The target is a feruloyl esterase from Corynebacterium, or possibly one domain of it: MHLPKDYSPQQKWPVVLAFHGWKEQAEAIEDYTQLNAAQAIMVYPQGVEGAWAPAPYATTSGAEDVEFVTNIVDSVRATYAVDDSRIHAVGMSNGGGFAVYLSCQIPETFNSVASISAAYYDKIHESCADTGVGRLDIHGTNDPVVSYYGGKRHETGYRSVDEILKRDQVRNGCQPDVEAVRLSSTSLRMRWLGCDSPLVHIRIGGGSHVWPGGTYDHSEELPPGFATDAVLDFFGIPGRPAGTSDSADALN

We start from this 64-residue minibinder: MTYEEIKEKVEEAAEKALEENPDEPPLKLAAKVLASLIESGVIDPNDGKLQRFAFAIILKVLFQ

Predicted structure:
């Protein structure tokens, strides 16, 4: 767990839980995202044997992993000054699918969830609640591990980004209208309009199985911190305090 | 070298790295493998298409 630099119990803080990918430790996603710069209480849960249910390789049940997260949230609420209306989940790959699973199983806990290069195995939406939750999806079109277009891994089907966005449109009560804005030469942000809960997709043209703009993004076509900034903006969470010089240096 | 020859060298490097580092996080290990292939001259540091080709192969091996 990481407290924001200026943590004080005299104000209430947002909470972000960040879920690692398959075969990883919690320290991996903490390192390659740089989310600790956020003005939020950051939590980096560790999945049993480096995985999250209901992925086919997970050794836990969905109920066990949901209970684990509930216990974490309760512990953070009991220990720190939490704004209960601003609890968020984000995940990479297997952890991205798990963030969406949490929004299905315990929608009242989370304001919004974000999924990065996420694996949407069929069971992710099993018994999914109707209550809308804010949704951000970021995925590269050339992901060689988890195809943007869906596929099969470990004898298990997973849904395309398009199929997930169609489910999210219905769940979040969105109108069919989409605002599309180019964020870079390779990235397009699509924002659905008229939603009861927000829905955003960022398509990374040519993007691989990485956290876009993170430590291991070798494309060099996106600025450092690209996905981290998009996630924090979507959650309404400030990054570093205003006036730091690091942002100005990144433009050179 | 042909793309097929490069693919074979990249696969061999990734498989060796996985065998030698079974507990290392896959994305971190993939970055190390790509860096090693660039350092040894198998992958041209100025060829972005080749680097993306190699990285995709490495990821497929490490996530098999």
């Amino acid at each position: 767990m990481h407290l924001p630099k200026d943590y004080s119990p005299q104000q209430k803080w947002p909470v972000v839980l960040a879920f690692h990918g398959w075969k990883e430790q919690a320290e991996a996603i903490e390192d390659y995202t740089q989310l600790n710069a956020a003005q939020a209480i950051m939590v980096y849960p560790q999945g049993v044997e480096g995985a999250w249910a209901p992925a086919p390789y997970a050794t836990t049940s969905g109920a066990e992993d949901v209970e684990f997260v509930t216990n974490i949230v309760d512990s953070v609420r009991a220990t720190y000054a939490v704004d209960d209306s601003r609890i968020h989940a984000v995940g990479m790959s297997n952890g991205g699918g798990f963030a969406v699973y949490l929004s299905c199983q315990i929608p009242e806990t989370f304001n919004s969830v974000a999924s990065i290069s996420a694996a949407y195995y069929d069971k992710i939406h099993e018994s999914c609640a109707d209550t809308g939750v804010g949704r951000l999806d970021i995925h590269g079109t050339n992901d060689p591990v988890v195809s943007y277009y869906g596929g099969k891994r470990h004898e298990t089907g997973y849904r395309s980004v398009d199929e997930i966005l169609k489910r999210d449109q219905v769940r979040n009560g969105c109108q069919p209208d989409v605002e599309a804005v180019r964020l870079s030469s390779t990235s397009l942000r699509m924002r659905w309009l008229g939603c009861d809960s927000p829905l955003v997709h960022i398509r990374i043209g040519g993007g691989s199985h990485v956290w876009p703009g993170g430590t291991y993004d070798h494309s060099e076509e996106l600025p450092p911190g690209f996905a981290t900034d998009a996630v924090l903006d979507f959650f309404g969470i400030p990054g570093r305090p205003a006036g730091t010089s690091d942002s100005a240096d990144a433009l050179n | 070298m042909t793309y097929e020859e490069i693919k074979e060298k990249v696969e061999e490097a990734a498989e060796k790295a996985l065998e030698e580092n079974p507990d290392e996080p896959p994305l971190k290990l993939a970055a190390k493998v790509l860096a090693s292939l660039i350092e040894s001259g198998v992958i041209d540091p100025n060829d972005g298409k080749l680097q993306r080709f190699a990285f995709a192969i490495i990821l497929k091996v490490l996530f098999q």

The site on the target consists mostly of loops, including W22 to E24, N142 to V145, S208 to V210 and Y216 to S219, with A28 and Y32 on helix and M92 and R153 on strands. The binder faces it with its second and third helices and the loop leading into the second. Every structure we will discuss is computed, and every gain, loss or tie is an estimate rather than a measurement.

## Candidate 1

We change the binder's L to A at position 59 and F to I at position 63. The predicted effect on affinity is strongly detrimental. In the starting design, both sit on the third helix: L59 rests on target P144, while F63 lies against V145 and H209 and makes a backbone hydrogen bond to R153. The candidate has no reliable pose, perhaps because shrinking both side chains removes too much nonpolar surface.

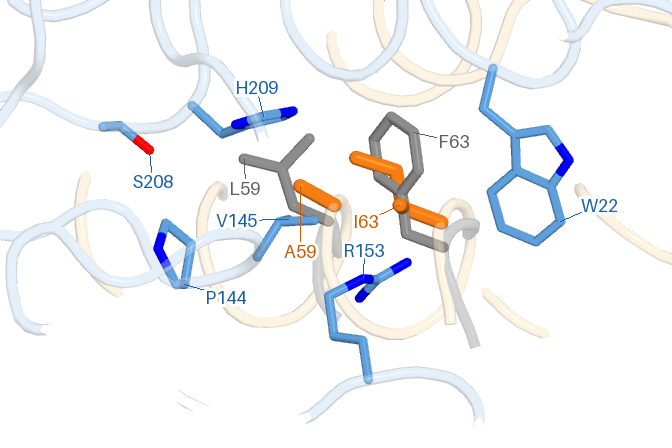
The mutations at positions 59 and 63, laid onto the earlier pose near target P144, V145 and H209, with old side chains gray, new ones orange and target residues blue. Each close-up shows one of several predicted models, with close polar atoms joined by dashes; the discussion ignores those that don't recur across predictions.

## Candidate 2

Applied to the running best, still the starting design, A to W at position 31 and F to L at position 55 are predicted to be about neutral for binding. On the second helix, the larger W31 keeps target Y216 and reaches H218. On the third, the smaller L55 keeps H218 but lets go of V210. Gain and loss may cancel, and we keep neither mutation.

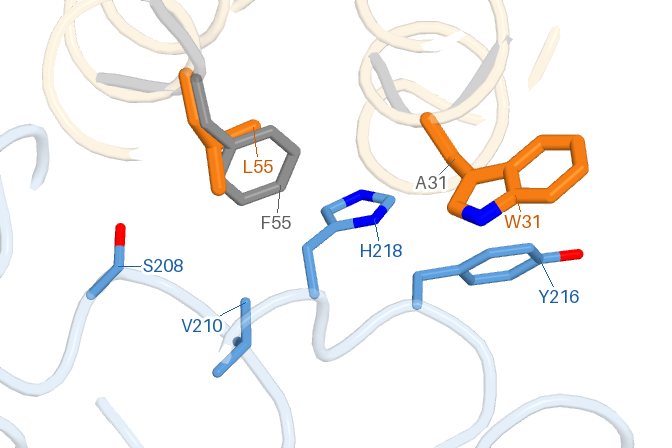
A to W at position 31 and F to L at position 55, beside target V210, Y216 and H218.

## Candidate 3

What L to A at position 34 and F to L at position 63 do to binding, by prediction, is weaken it. Binder L34 had leaned on target H218, and F63 on V145 and H209; now no pose is dependable. Two aliphatic replacements for the ring at 63 have fared poorly, though each came with a second mutation.

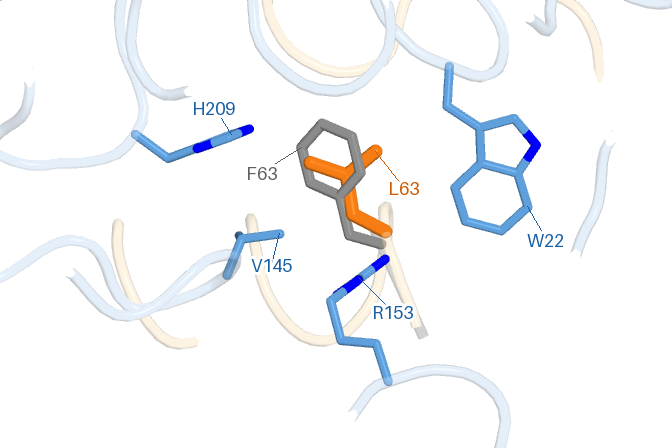
F to L at position 63, near target V145, R153 and H209.

## Candidate 4

When introduced into this binder, A to R at position 56 and F to Y at position 63 greatly improve predicted binding. The long R56 side chain adds target N142 to the P144 contact alanine made. Y63 keeps V145, H209 and the backbone bond to R153. Binder L59 shifts from P144 toward H209, and K60 eases off P144.

Tyrosine's hydroxyl may suit the polar surroundings, but it makes no new hydrogen bond we can point to, and we cannot divide the credit. Both mutations enter the running best.

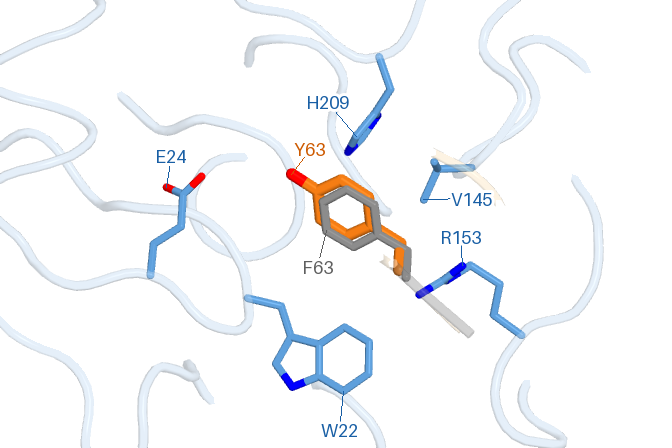
F to Y at position 63, among target W22, E24, V145, R153 and H209.

## Candidate 5

When you put in P to Q at position 25 and L to M at position 27, predicted affinity falls. In the binder's loop, proline only grazed target K23 and E24, whereas glutamine settles against the target's E24 and Q25. On the second helix, M27 keeps Y216 but loses Y32, and binder K28 also leaves Y216.

Binder R52 gains H218, R56 gains S208, and Y63 hydrogen-bonds to E24. Those additions apparently cannot repay the looser fit against the target's two tyrosines.

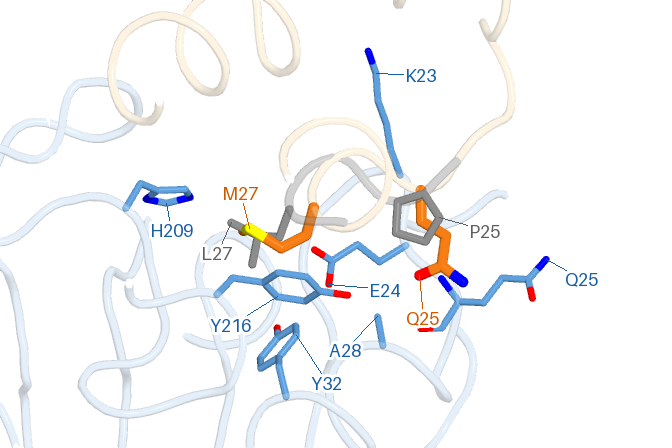
P to Q at position 25 and L to M at position 27, near target E24, Q25, Y32 and Y216.

## Candidate 6

For binding to the target, L to Q at position 34 and R to I at position 56 are predicted to be highly detrimental. L34 had covered target H218, and R56 had spanned N142 and P144; the candidate finds no convincing pose. A polar group replacing leucine could be responsible, as could a short, β-branched residue in the helix at 56.

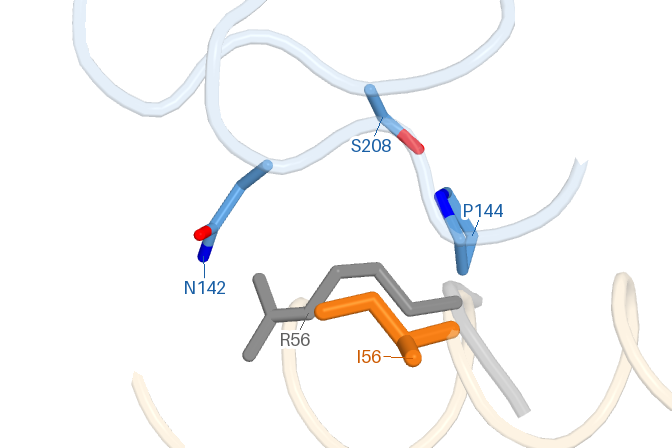
R to I at position 56, near target N142, P144 and S208.

## Candidate 7

Next come P to A at position 26 and K to Q at position 60, and the expected effect on affinity is severely detrimental. Binder P26, at the start of the second helix, sat against target K23; alanine merely brushes E24. Q60 turns a marginal touch on P144 into packing, and binder P25 and L59 gain A28 and P144. However, binder L62 loses its backbone hydrogen bond to K23. Plausibly, the rigid proline helps hold the binder against that target loop.

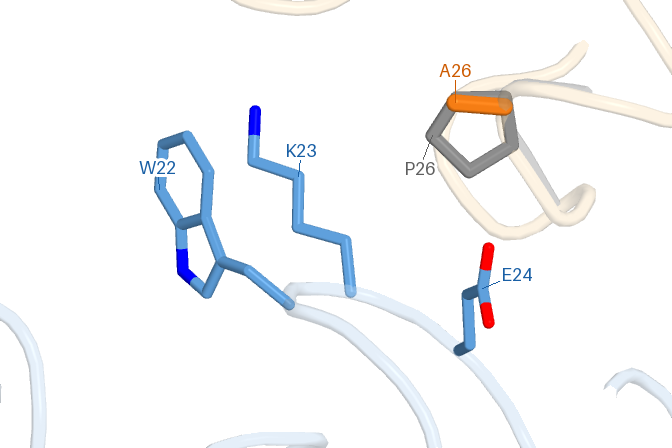
P to A at position 26, beside target W22, K23 and E24.

## Candidate 8

Applied to the running best, P to S at position 25 and K to E at position 49 favor binding in the prediction. Where proline scarcely met the target, S25 packs against E24 and hydrogen-bonds to it, a natural pairing for a small hydroxyl and an acidic residue. Binder L27 also picks up V210.

Position 49, on the third helix, has no stable target contact before or after. Serine is the more visible explanation, although the charge reversal could contribute. We carry both forward.

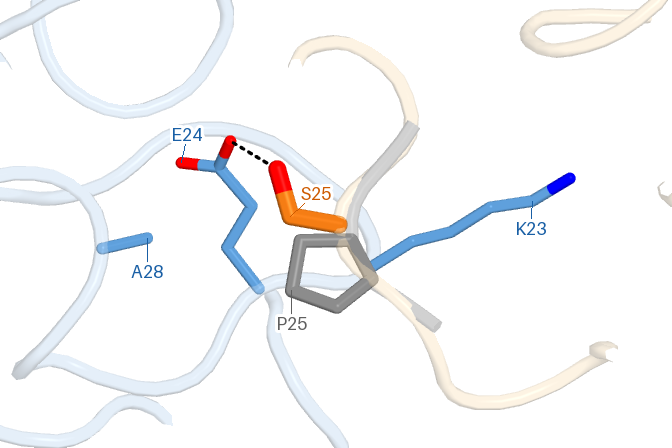
P to S at position 25, near target K23, E24 and A28.

## Candidate 9

What A to T at position 54 and Y to K at position 63 are expected to do is weaken binding sharply. A54 had no lasting target contact, while Y63 lay on V145 and H209. No trustworthy pose remains. Lysine replaces a flat ring with a flexible positive charge near target R153, a likely mismatch, though threonine could also disturb the helix.

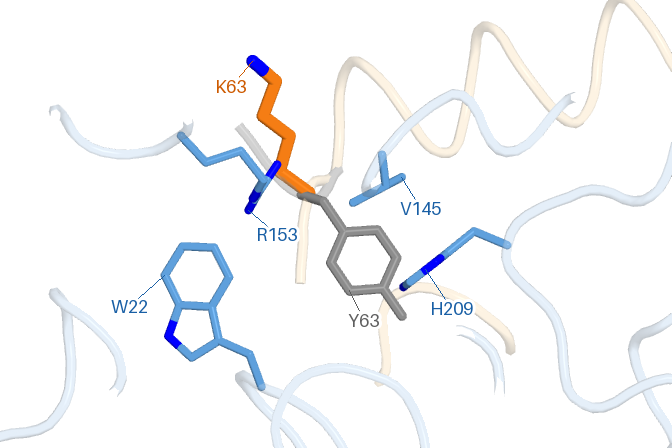
Y to K at position 63, laid onto the earlier pose near target V145, R153 and H209.

## Candidate 10

Introduced together, L to I at position 27 and L to F at position 62 impair predicted binding. L27 reached target Y32, V210 and Y216, but isoleucine, branching closer to the backbone, keeps only Y216. F62 preserves the backbone bond to K23 without adding packing, and binder K60 gains P144. The poorer fit at 27 looks the likelier cause.

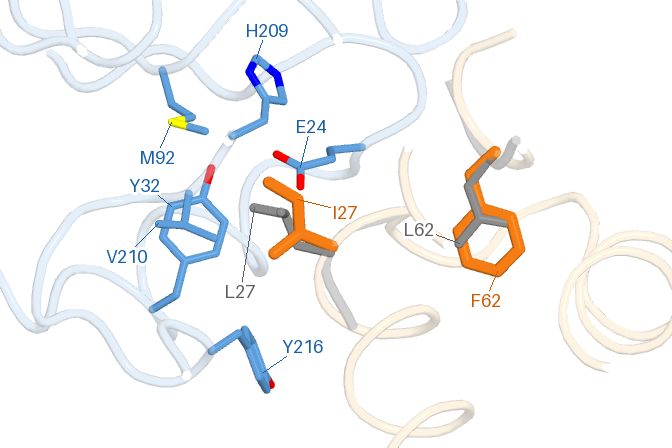
L to I at position 27 and L to F at position 62, with target E24, Y32, V210 and Y216.

## Candidate 11

When you put in A to R at position 31 and Y to M at position 63, computed affinity drops. R31 stays on target Y216 and adds a hydrogen bond to H218. M63 retains tyrosine's contacts with V145, H209 and R153, but binder L62 loses its bond to K23. A flexible chain may reach the same partners as a ring while bracing this end of the helix less well.

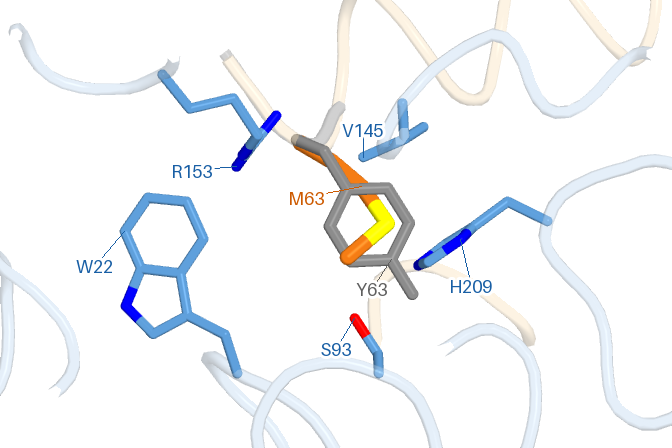
Y to M at position 63, near target V145, R153 and H209.

## Candidate 12

For binding, P to L at position 26 and Y to F at position 63 are predicted to be very detrimental. L26 trades target K23 for packing and a backbone hydrogen bond with E24. Binder S25 moves from E24 to A28, L27 gains M92, and L62 loses its bond to K23. F63 keeps tyrosine's partners, so the visible disruption centers on the loop, though the missing hydroxyl may also count.

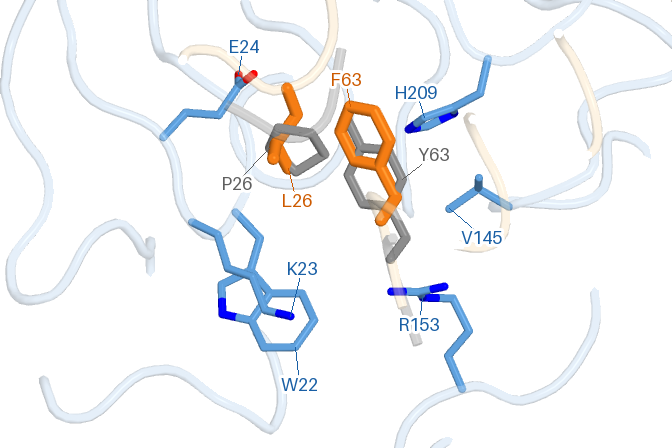
P to L at position 26 and Y to F at position 63, with target K23, E24, V145 and H209.

## Candidate 13

With F to M at position 55 and R to L at position 56, little effect on affinity is expected. M55 gives up target V210 and H218, and L56 keeps P144 but not N142. Binder L27 exchanges V210 for M92 and H209, K60 gains P144, and L59 leaves H209. The interface seems able to rearrange, suggesting that neither F55 nor R56 is indispensable. The running best stands.

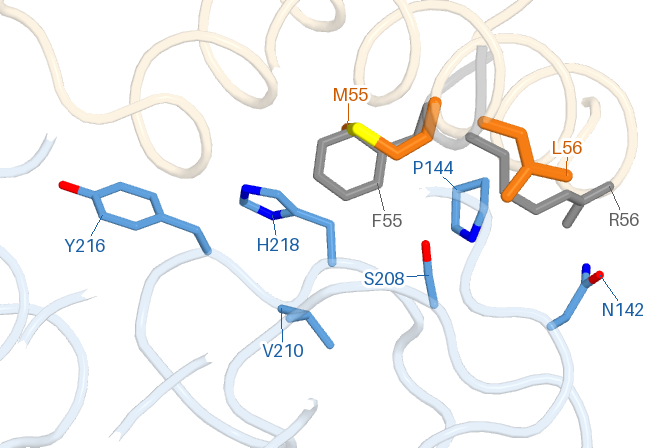
F to M at position 55 and R to L at position 56, near target N142, P144, V210 and H218.

## Candidate 14

Applied to the running best, S to P at position 25 and P to L at position 26 heavily disfavor predicted binding. P25 gives up serine's hold on target E24. L26 still touches K23, yet binder L62 loses its bond there and L27 loses V210. All three candidates lacking P26 lose that L62 bond and fall steeply, which suggests the proline sets the local geometry.

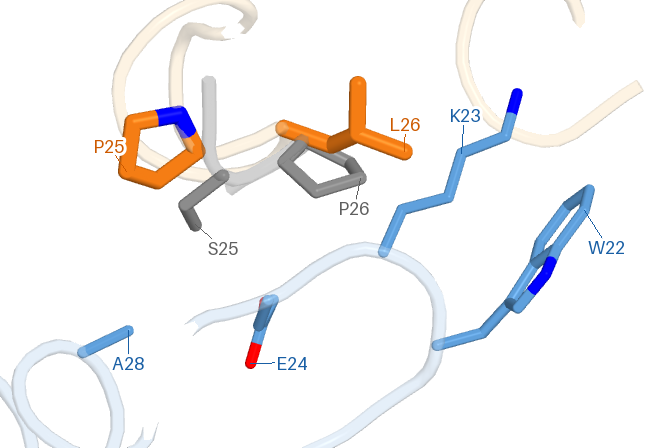
S to P at position 25 and P to L at position 26, beside target K23, E24 and A28.

## Candidate 15

What R to E at position 52 and L to F at position 59 do to predicted binding is leave it roughly as is. On the third helix, R52 barely reached target H218 and S219, while E52 packs against N142 and hydrogen-bonds to it. F59 adds V145 to leucine's P144 and H209, and Y63 gains W22.

Meanwhile, binder L27 swaps V210 and Y216 for M92 and H209, and F55 loses V210. These shifts may offset the gains, and neither mutation is kept.

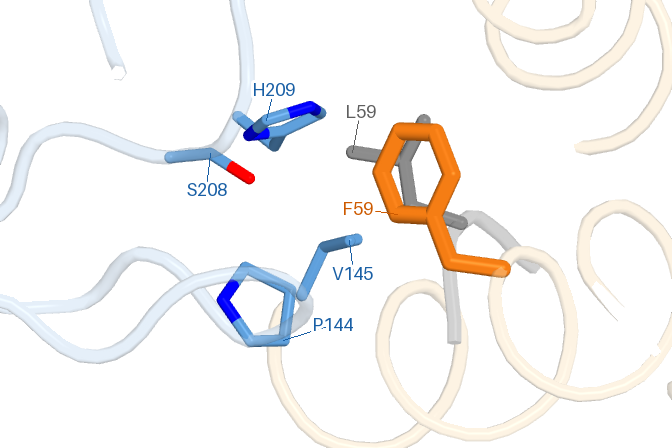
L to F at position 59, near target P144, V145 and H209.

## Candidate 16

When introduced into this binder, K to R at position 28 and Q to D at position 64 impair modelled binding. R28 rests on target Y216 just as lysine did. At the binder's tip, Q64 skimmed W22, K23 and H154, while D64 skims only W22. These small contact changes do not explain the decline.

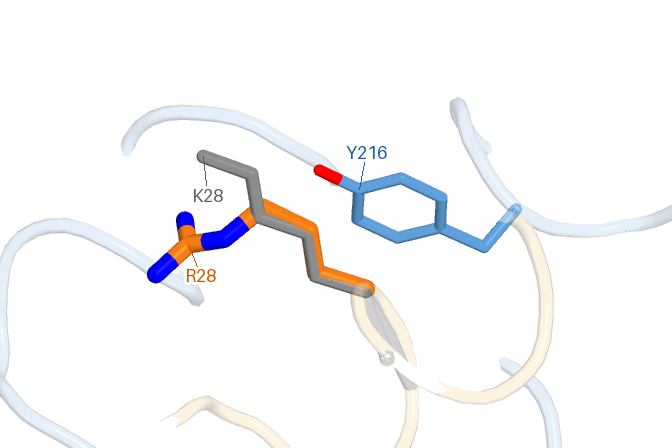
K to R at position 28, beside target Y216.

## Candidate 17

When you put in D to A at position 23 and L to Y at position 62, predicted affinity falls steeply. The binder's D23, in the loop, lightly touched the target's K23; alanine has no steady contact. Y62 keeps the backbone bond to K23 and binder K60 gains P144, but S25 packs less against E24 and L27 loses V210. Removing an acid near lysine, or crowding position 62 with a ring, could unsettle the loop.

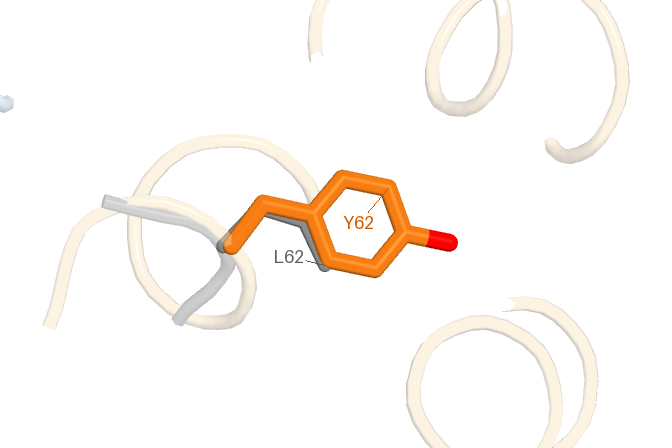
L to Y at position 62, with no target residue close enough to be drawn.

## Candidate 18

For binding to the target, L to I at position 27 and L to Y at position 34 are computed to be detrimental. I27 again keeps target Y216 while losing Y32 and V210, and Y34 stays on H218 as leucine did. Binder P22 gains a backbone hydrogen bond to K23, R52 forms a salt bridge with E221, and Y63 reaches W22, but L62 loses its bond to K23. The repeated loss of packing points toward isoleucine, without isolating it.

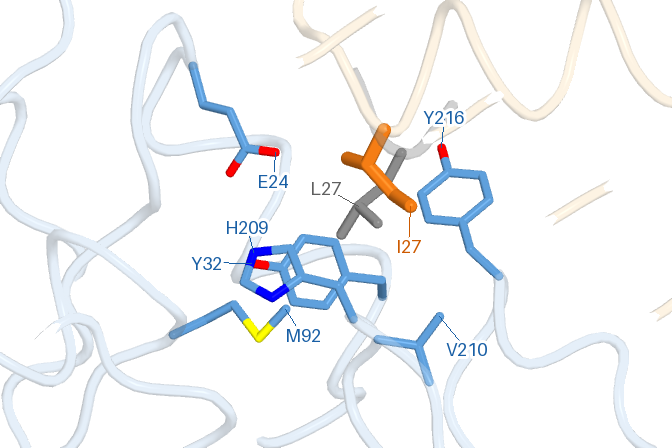
L to I at position 27, near target Y32, V210 and Y216.

## What this target wants

The best design overall is candidate 8: MTYEEIKEKVEEAAEKALEENPDESPLKLAAKVLASLIESGVIDPNDGELQRFAFRIILKVLYQ

It carries S25, E49, R56 and Y63, has a confidently modelled interface, and is predicted to bind far better than the start.

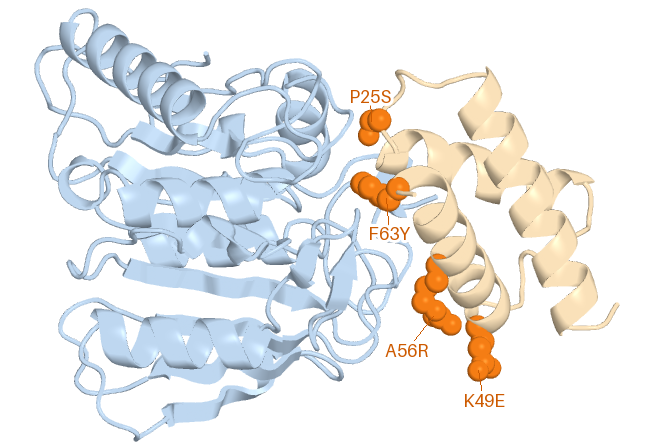
The whole final complex, with the target pale blue, the binder pale orange and side chains that differ from the start as orange spheres.

Because mutations came in pairs, individual preferences remain inferences. The predictions favor an aromatic ring at binder position 63, with tyrosine the best supported, against target V145 and H209. They favor serine at 25 to hydrogen-bond with E24, proline at 26 against K23, and leucine at 27 to span Y32, V210 and Y216. They also favor keeping L34 on H218, K28 and A31 on Y216, and L62 with its backbone bond to K23.

Positions 55, 56 and 59 carry packing around V210, H218, N142, P144 and H209 and appear more forgiving, accepting some other sizeable nonpolar side chains. The predictions argue against replacing P26, putting isoleucine or methionine at 27, using a small or polar residue at 34, adding a ring at 62, or giving up the ring at 63. Extra contacts elsewhere do not rescue candidates that lose their hold on the target's K23 or Y32.